Minibinder design against a bacterial DUF6883 domain-containing protein

The surface that the binder covers on this bacterial DUF6883 domain-containing protein spans several strands, along with neighboring helices and loops. It mixes nonpolar side chains with many charged ones. The binder is a helical minibinder of 64 residues.

Target sequence: MHIPNPDQARVERPKILEYLLNREHPDGQSKARFFEQCGFRRSQWRRLAEALRNQARRSEVTAVRESPHGTRYVVEGPIDTPTGNRPEVRTVWIIEQDQSEPGSRLVTAYPLSSSDR

Starting binder sequence: DEELEEALRFVRAMRKRYKRMLREARKNPGGKNGEFAIFDLEDFLFRFDRAYFALKRELRRRAQ

Every structure and outcome here is computed, and none is measured in an assay. Each mutant is built on the working design, meaning the best design so far, and is compared with it. All substitutions are in the binder. The starting design cannot be placed on the target with confidence.

1. Phe46 to Tyr, in the binder's second helix, is predicted to boost binding. The complex now takes on a defined arrangement, with the tyrosine lying against the target's Glu12, Pro14 and Lys15 and forming hydrogen bonds to Glu12 and the Lys15 backbone. Tyrosine adds only a hydroxyl to phenylalanine, so a polar anchor on the ring probably helps fix the binder in place. Tyr46 enters the working design.

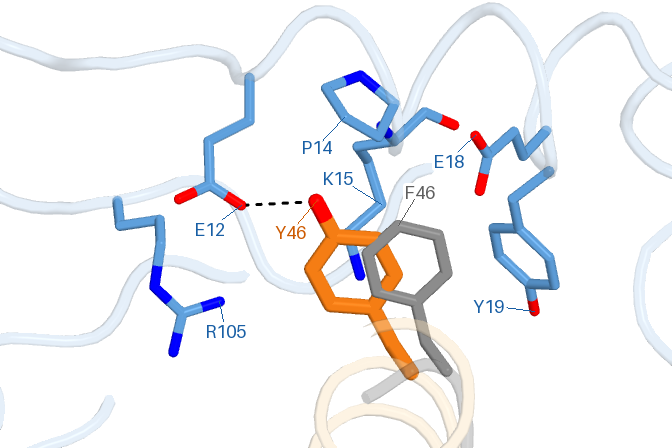
Phe46 to Tyr near the target's Glu12, Pro14 and Lys15, with the old side chain in gray, the new one in orange and target residues in blue. These views use one predicted model apiece and draw its polar contacts as dashes; the text follows the consensus of the predictions, so the two can differ.

2. Against the working design, Asp40 to Ser is predicted to give a much poorer binder. Asp40, in the second helix, forms a salt bridge with Arg72 on a target strand, whereas the serine mutant has no reliable placement. Serine is shorter and uncharged, which suggests that the ion pair helps hold the helix over the strands. Asp40 stays.

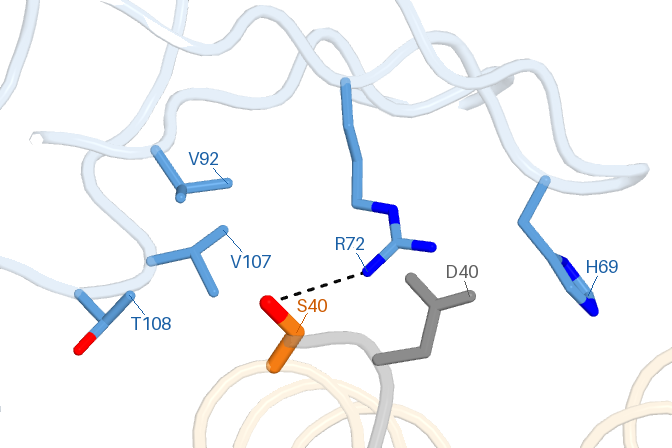
Asp40 to Ser, with the target's His69, Arg72 and Val92.

3. The predicted effect of Phe44 to Thr is that binding gets neither stronger nor weaker. Phe44, one turn further along the helix, rests against His69 in a target loop, while the smaller threonine makes no lasting contact. This ring contact seems to contribute little. The working design keeps Phe44.

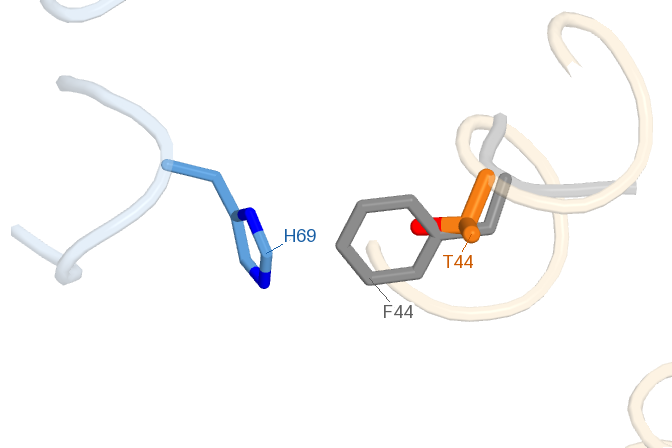
Phe44 to Thr beside the target's His69.

4. Lys19 to Arg, in the binder's first helix, is expected to strengthen binding. The lysine has no persistent partner, but the arginine lies against the target's loop residue Asp27 and forms a salt bridge with it. Both are positive, so arginine's longer reach and broad guanidinium group probably make the difference. The gain comes despite the loss of a salt bridge between binder Asp43 and target Lys15. Arg19 is carried forward.

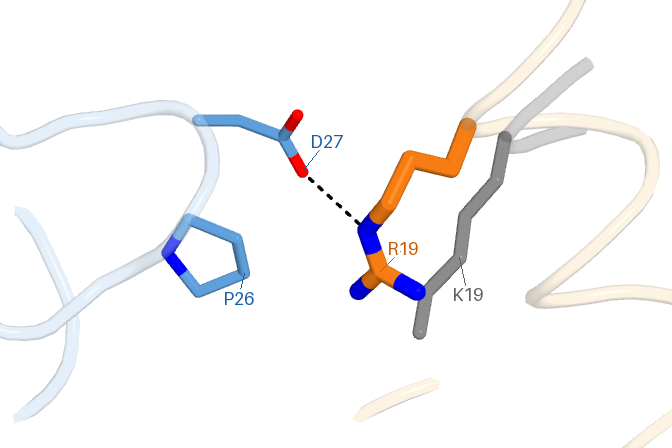
Lys19 to Arg, with the target's Pro26 and Asp27.

5. For Phe36 to Ile, the computed verdict is weaker binding. Phe36, early in the second helix, spreads across the target's strand residues Ala63, Arg65, Arg72 and Val74, and isoleucine reaches only Arg65. A flat ring can cover both small nonpolar residues and arginine side chains, which a compact branched group apparently cannot. The bridge from binder Asp43 to target Lys15 returns without making up the loss, and Phe36 stays.

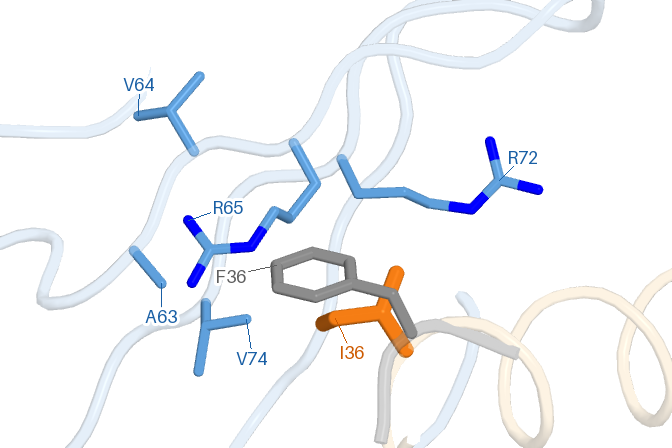
Phe36 to Ile, with the target's Ala63, Arg65, Arg72 and Val74.

6. Tyr46 to Phe, which reverses the first substitution, appears in the model to impair binding. Phenylalanine still sits against the target's Pro14 and Lys15 and also touches Tyr19, and binder Asp43 again pairs with Lys15. However, the hydrogen bonds to Glu12 and the Lys15 backbone are gone. This supports the idea that the hydroxyl adds something packing alone does not supply. Tyr46 is retained.

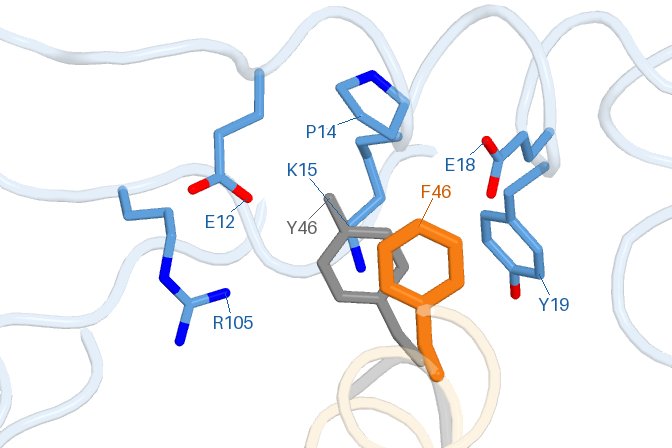
Tyr46 to Phe, with the target's Glu12, Pro14, Lys15 and Tyr19.

7. Swapped into the working design, Phe39 to Trp sharply reduces predicted binding. Phe39, in the second helix, nestles against Val74, Val92 and Tyr110 on the target's strands, a largely nonpolar patch well suited to a phenyl ring. With tryptophan, the model finds no dependable arrangement of the complex. The larger double ring is probably too bulky for the space, so Phe39 remains.

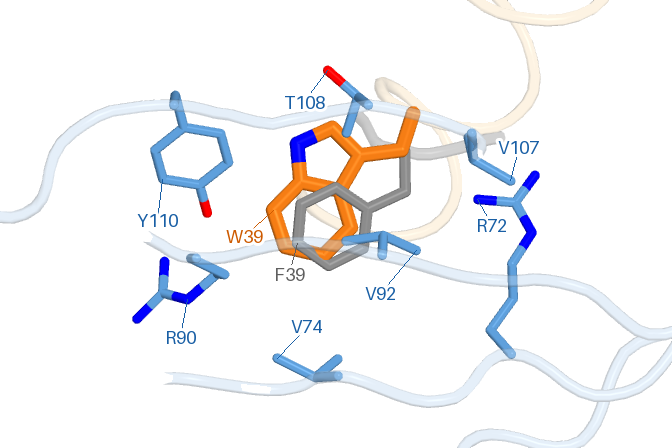
Phe39 to Trp, with the target's Val74, Val92, Thr108 and Tyr110.

8. Phe36 to Val is predicted to leave a poorer binder. Like isoleucine, valine keeps the contact with target Arg65 and gives up Ala63, Arg72 and Val74, while the bridge from binder Asp43 to target Lys15 reappears. Being hydrophobic is evidently not enough here, and the breadth of the ring seems to matter. The substitution is dropped.

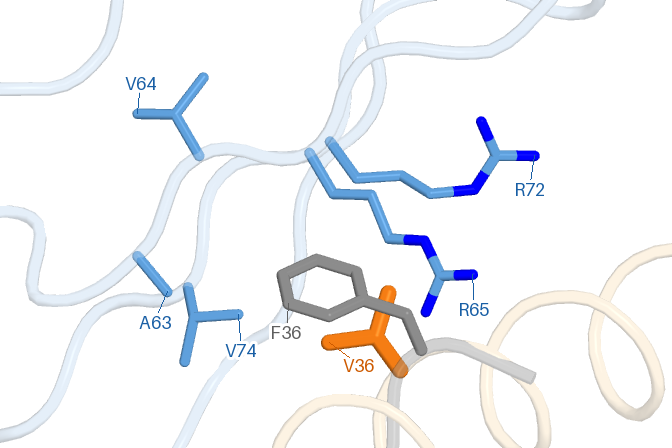
Phe36 to Val, with the target's Ala63, Arg65, Arg72 and Val74.

9. The predicted effect of Asp49 to Tyr is weaker binding. Asp49, late in the second helix, forms a hydrogen bond with His25 in a target loop. Tyrosine instead leans on His25 and Pro26, and binder Asp43 regains its bridge to target Lys15. The specific polar bond is apparently worth more than the added ring packing at this loop. Asp49 stays.

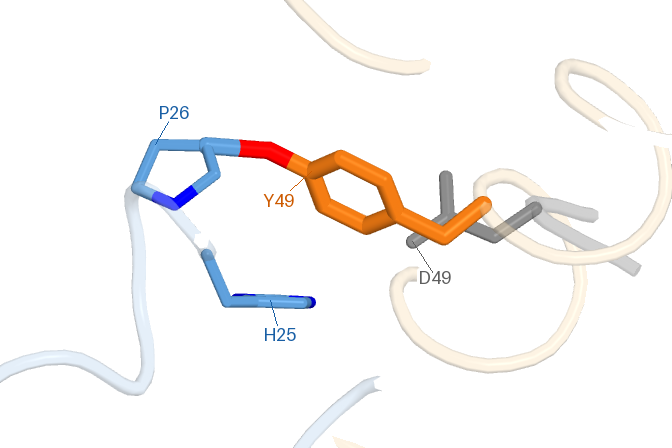
Asp49 to Tyr beside the target's His25 and Pro26.

10. What Tyr46 to Thr does, in the prediction, is cut binding severely. Tyrosine packs against the target's Pro14 and Lys15 and makes two hydrogen bonds, whereas the threonine mutant has no well-defined position on the target. Threonine also has a hydroxyl, but holds it close to the backbone, probably too far from the tyrosine's partners, and it lacks a ring. Tyr46 is kept.

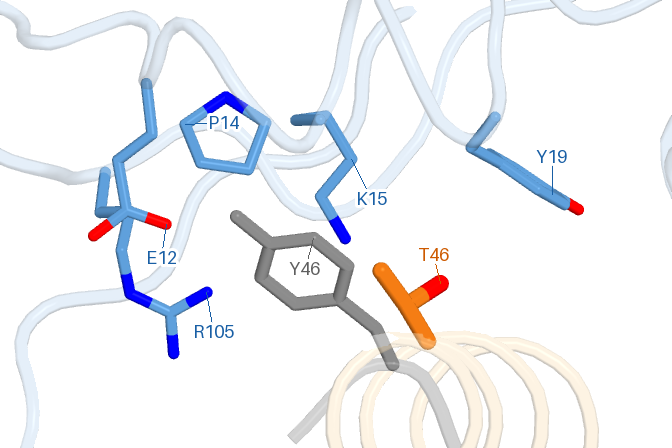
Tyr46 to Thr, with the target's Glu12, Pro14 and Lys15.

11. Phe36 to Tyr is computed to destabilize binding. The phenylalanine covers the target's Ala63, Arg65, Arg72 and Val74, but the tyrosine mutant cannot be placed reliably, so there are no new contacts to compare. The added hydroxyl may crowd the site or be buried without a partner. The same exchange that helps at binder position 46 is thus unfavorable here, and Phe36 remains.

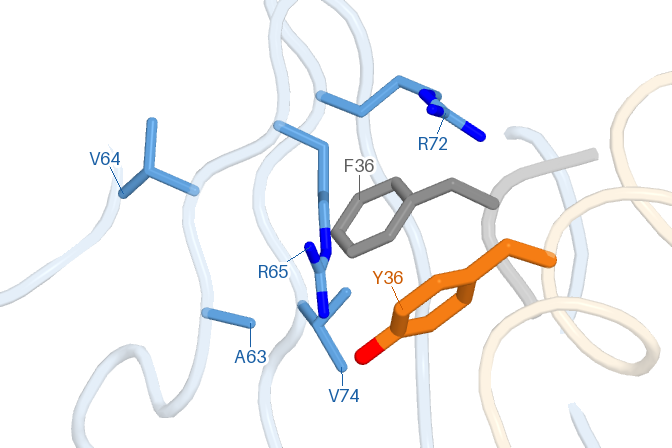
Phe36 to Tyr, with the target's Ala63, Arg65, Arg72 and Val74.

12. Arg26 to Lys, in the first helix, appears to improve modelled binding. The arginine sits close to the target's Lys31, positive charge against positive charge. The lysine avoids that approach and forms a hydrogen bond with the backbone of Arg117, the target's last residue. Since the binder's charge is unchanged, the benefit probably comes from where that charge sits. Lys26 joins the working design.

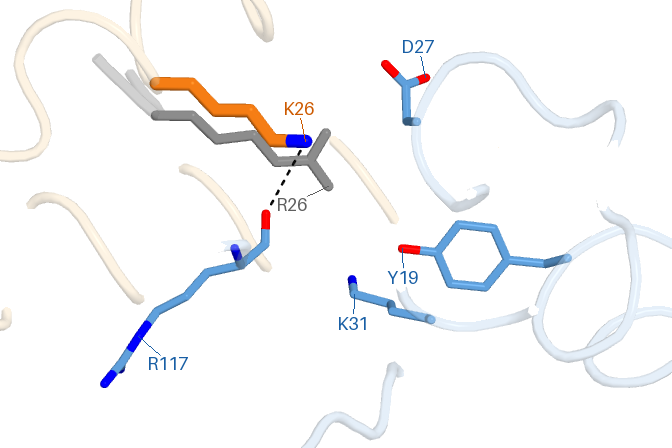
Arg26 to Lys, with the target's Lys31 and Arg117.

13. Asp43 to Glu, in the middle of the second helix, is predicted to impair binding. In the current working design, Asp43 forms salt bridges with the target's Lys15 and Arg105 and packs against Val107, though it lies near the negative Glu96. Glutamate keeps both bridges and escapes Glu96, but loses Val107. The shorter acid may simply fit more snugly, although the contacts only partly explain the result. Asp43 stays.

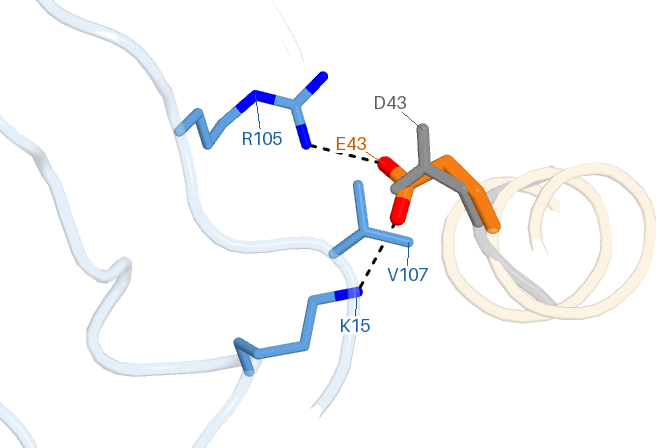
Asp43 to Glu, with the target's Lys15, Arg105 and Val107.

14. Against the working design, Tyr46 to Val is expected to make a far poorer binder. Valine can supply neither the tyrosine's hydrogen bonds nor a ring for the target's Pro14 and Lys15, and the model no longer settles on a placement. Valine and threonine are similar in shape and fare alike, which points to insufficient size and reach regardless of polarity. The substitution is discarded.

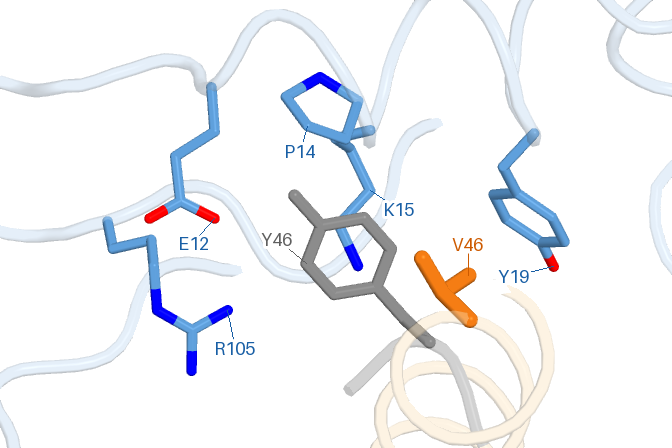
Tyr46 to Val, with the target's Glu12, Pro14 and Lys15.

15. With Tyr46 to Trp, binding is expected to get weaker. Tryptophan preserves the packing on the target's Pro14 and Lys15 and extends it to Glu18, but makes neither of the tyrosine's hydrogen bonds. Taken together, the variants suggest that an aromatic ring provides much of the hold at this position and a well-placed hydroxyl completes it. Tyr46 stays.

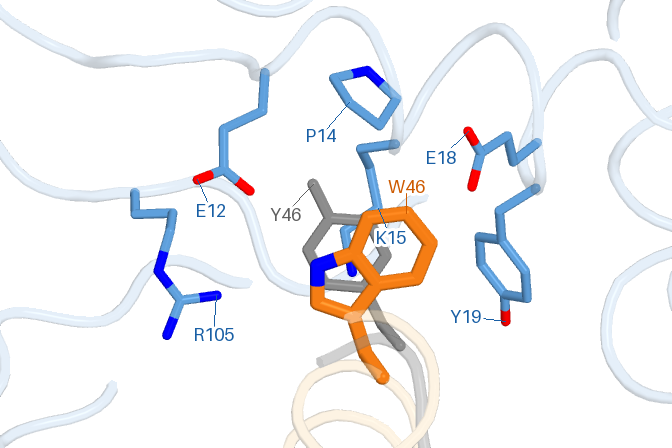
Tyr46 to Trp, with the target's Glu12, Pro14, Lys15 and Glu18.

16. Phe36 to Ser greatly reduces predicted binding. Serine forms a hydrogen bond with the target's Arg72 but gives up all the ring's packing, and binder Asn33 loses its hydrogen bond to target Arg65. One new polar bond seems a poor exchange for covering this patch. Phe36 is retained, apparently offering breadth that the smaller residues lack without tyrosine's extra hydroxyl.

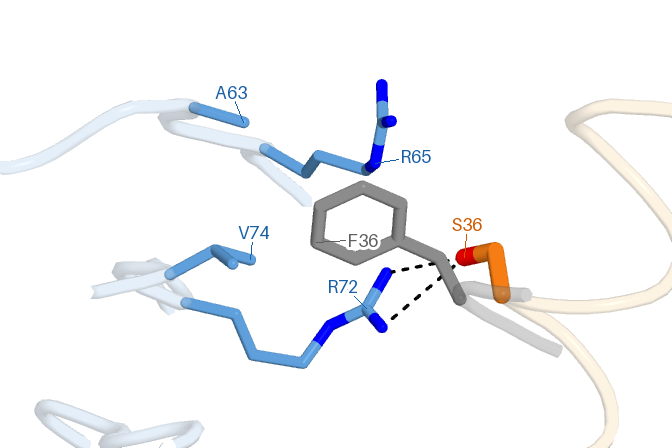
Phe36 to Ser, with the target's Ala63, Arg65, Arg72 and Val74.

17. For Phe44 to His together with Arg50 to Gln, both in the second helix, the computed verdict is weaker binding. Histidine keeps the phenylalanine's contact with target His69. Arg50 forms a salt bridge with the target's Glu12 and rests on Pro14, whereas the neutral glutamine only grazes them. The lost ion pair is a plausible cause, given that position 44 tolerates threonine, but neither substitution is tested alone. Neither is kept.

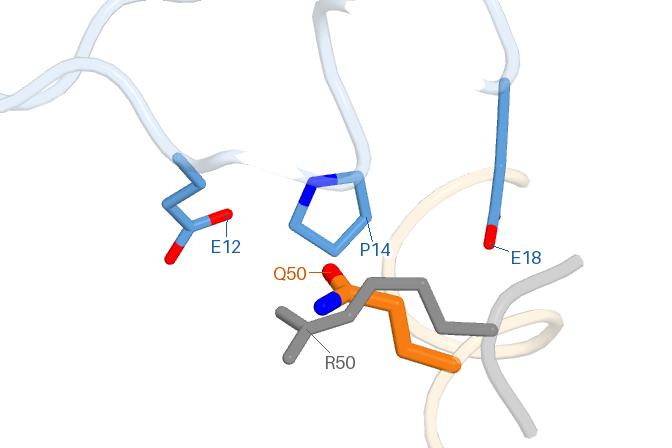
Arg50 to Gln, with the target's Glu12, Pro14 and Glu18.

18. Asn33 to Glu together with Glu42 to Leu, both in the second helix, appears to improve modelled binding by a wide margin. Asn33 forms a hydrogen bond with target Arg65, while Glu33 has no stable partner. Glu42 forms a salt bridge with target Lys31, while Leu42 packs against Thr108 on a strand. Elsewhere, binder Lys26 gains a salt bridge to target Asp116, and binder Glu35 loses one to target Arg90. Leucine may suit the strand surface better than a charged group that is costly to bury, but the credit cannot be divided between the substitutions. Both are carried forward.

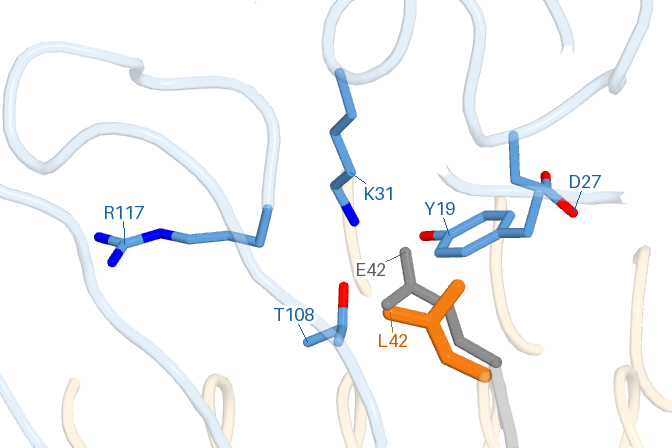
Glu42 to Leu, with the target's Lys31, Thr108 and Arg117.

19. Swapped into the working design, Leu41 to Ile leaves predicted binding about the same. Neither side chain at this second-helix position keeps a contact with the target, which fits a neutral result. Binder Glu33 picks up a salt bridge with target Arg65 and binder Arg19 loses its packing on target Pro26, with no clear net effect. Leu41 stays.

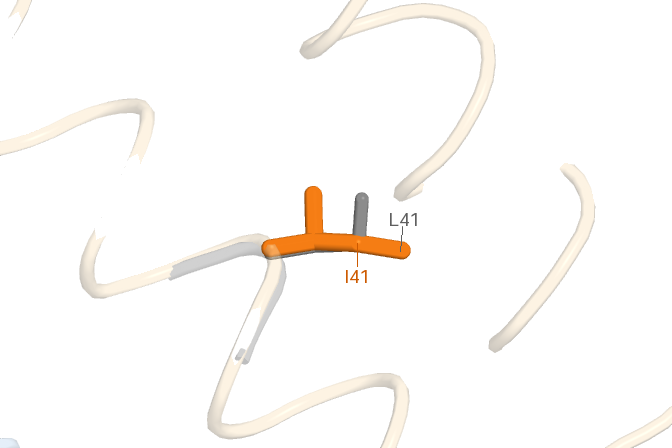
Leu41 to Ile, with no target residue near enough to be drawn.

The best design overall is mutant 18, which carries Lys19 to Arg, Arg26 to Lys, Asn33 to Glu, Glu42 to Leu and Phe46 to Tyr. It is predicted to bind far better than the starting design, and its interface is modelled with confidence.

Final binder sequence: DEELEEALRFVRAMRKRYRRMLREAKKNPGGKEGEFAIFDLLDFLYRFDRAYFALKRELRRRAQ

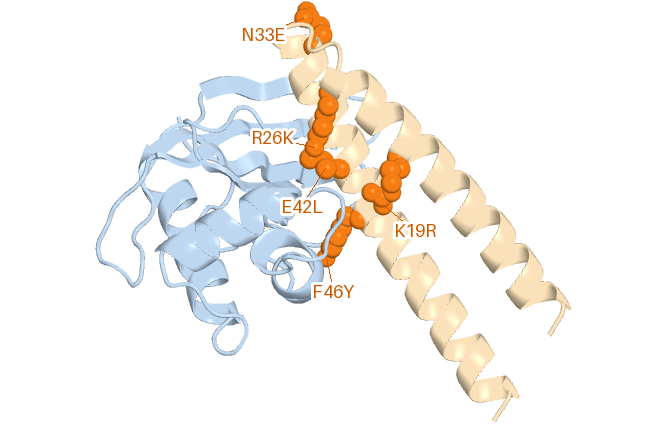
The whole final complex, with the target in pale blue, the binder in pale orange and the side chains that differ from the start as orange spheres.

The predictions favor a binder whose second helix carries most of the interface through three aromatic side chains. Position 36 prefers phenylalanine across the target's Ala63, Arg65, Arg72 and Val74. Position 39 prefers phenylalanine to tryptophan, and in the final design it lies on the target's Val92, Thr108 and Tyr110. Position 46 prefers tyrosine, for packing on the target's Pro14 and Lys15 combined with hydrogen bonds. Leu42 adds nonpolar contact with target Thr108, although it is favored only as tested, alongside Glu33.

Around these residues, the predictions favor polar groups matched to their partners in both charge and reach. On the second helix, these are Asp40 for target Arg72, the short Asp43 for target Arg105, Asp49 near target His25, and probably Arg50, which pairs with target Glu18 in the final design. On the first helix, they are Arg19 for target Asp27 and Lys26 for the target's tail at Asp116 and Arg117. Positions 41 and 44 tolerate the single substitutions tried. The predictions argue against small side chains at 36 or 46, extra bulk at 36, 39 or 46, removing the charge at 40, lengthening the acid at 43, and trading the hydrogen bond at 49 for a ring.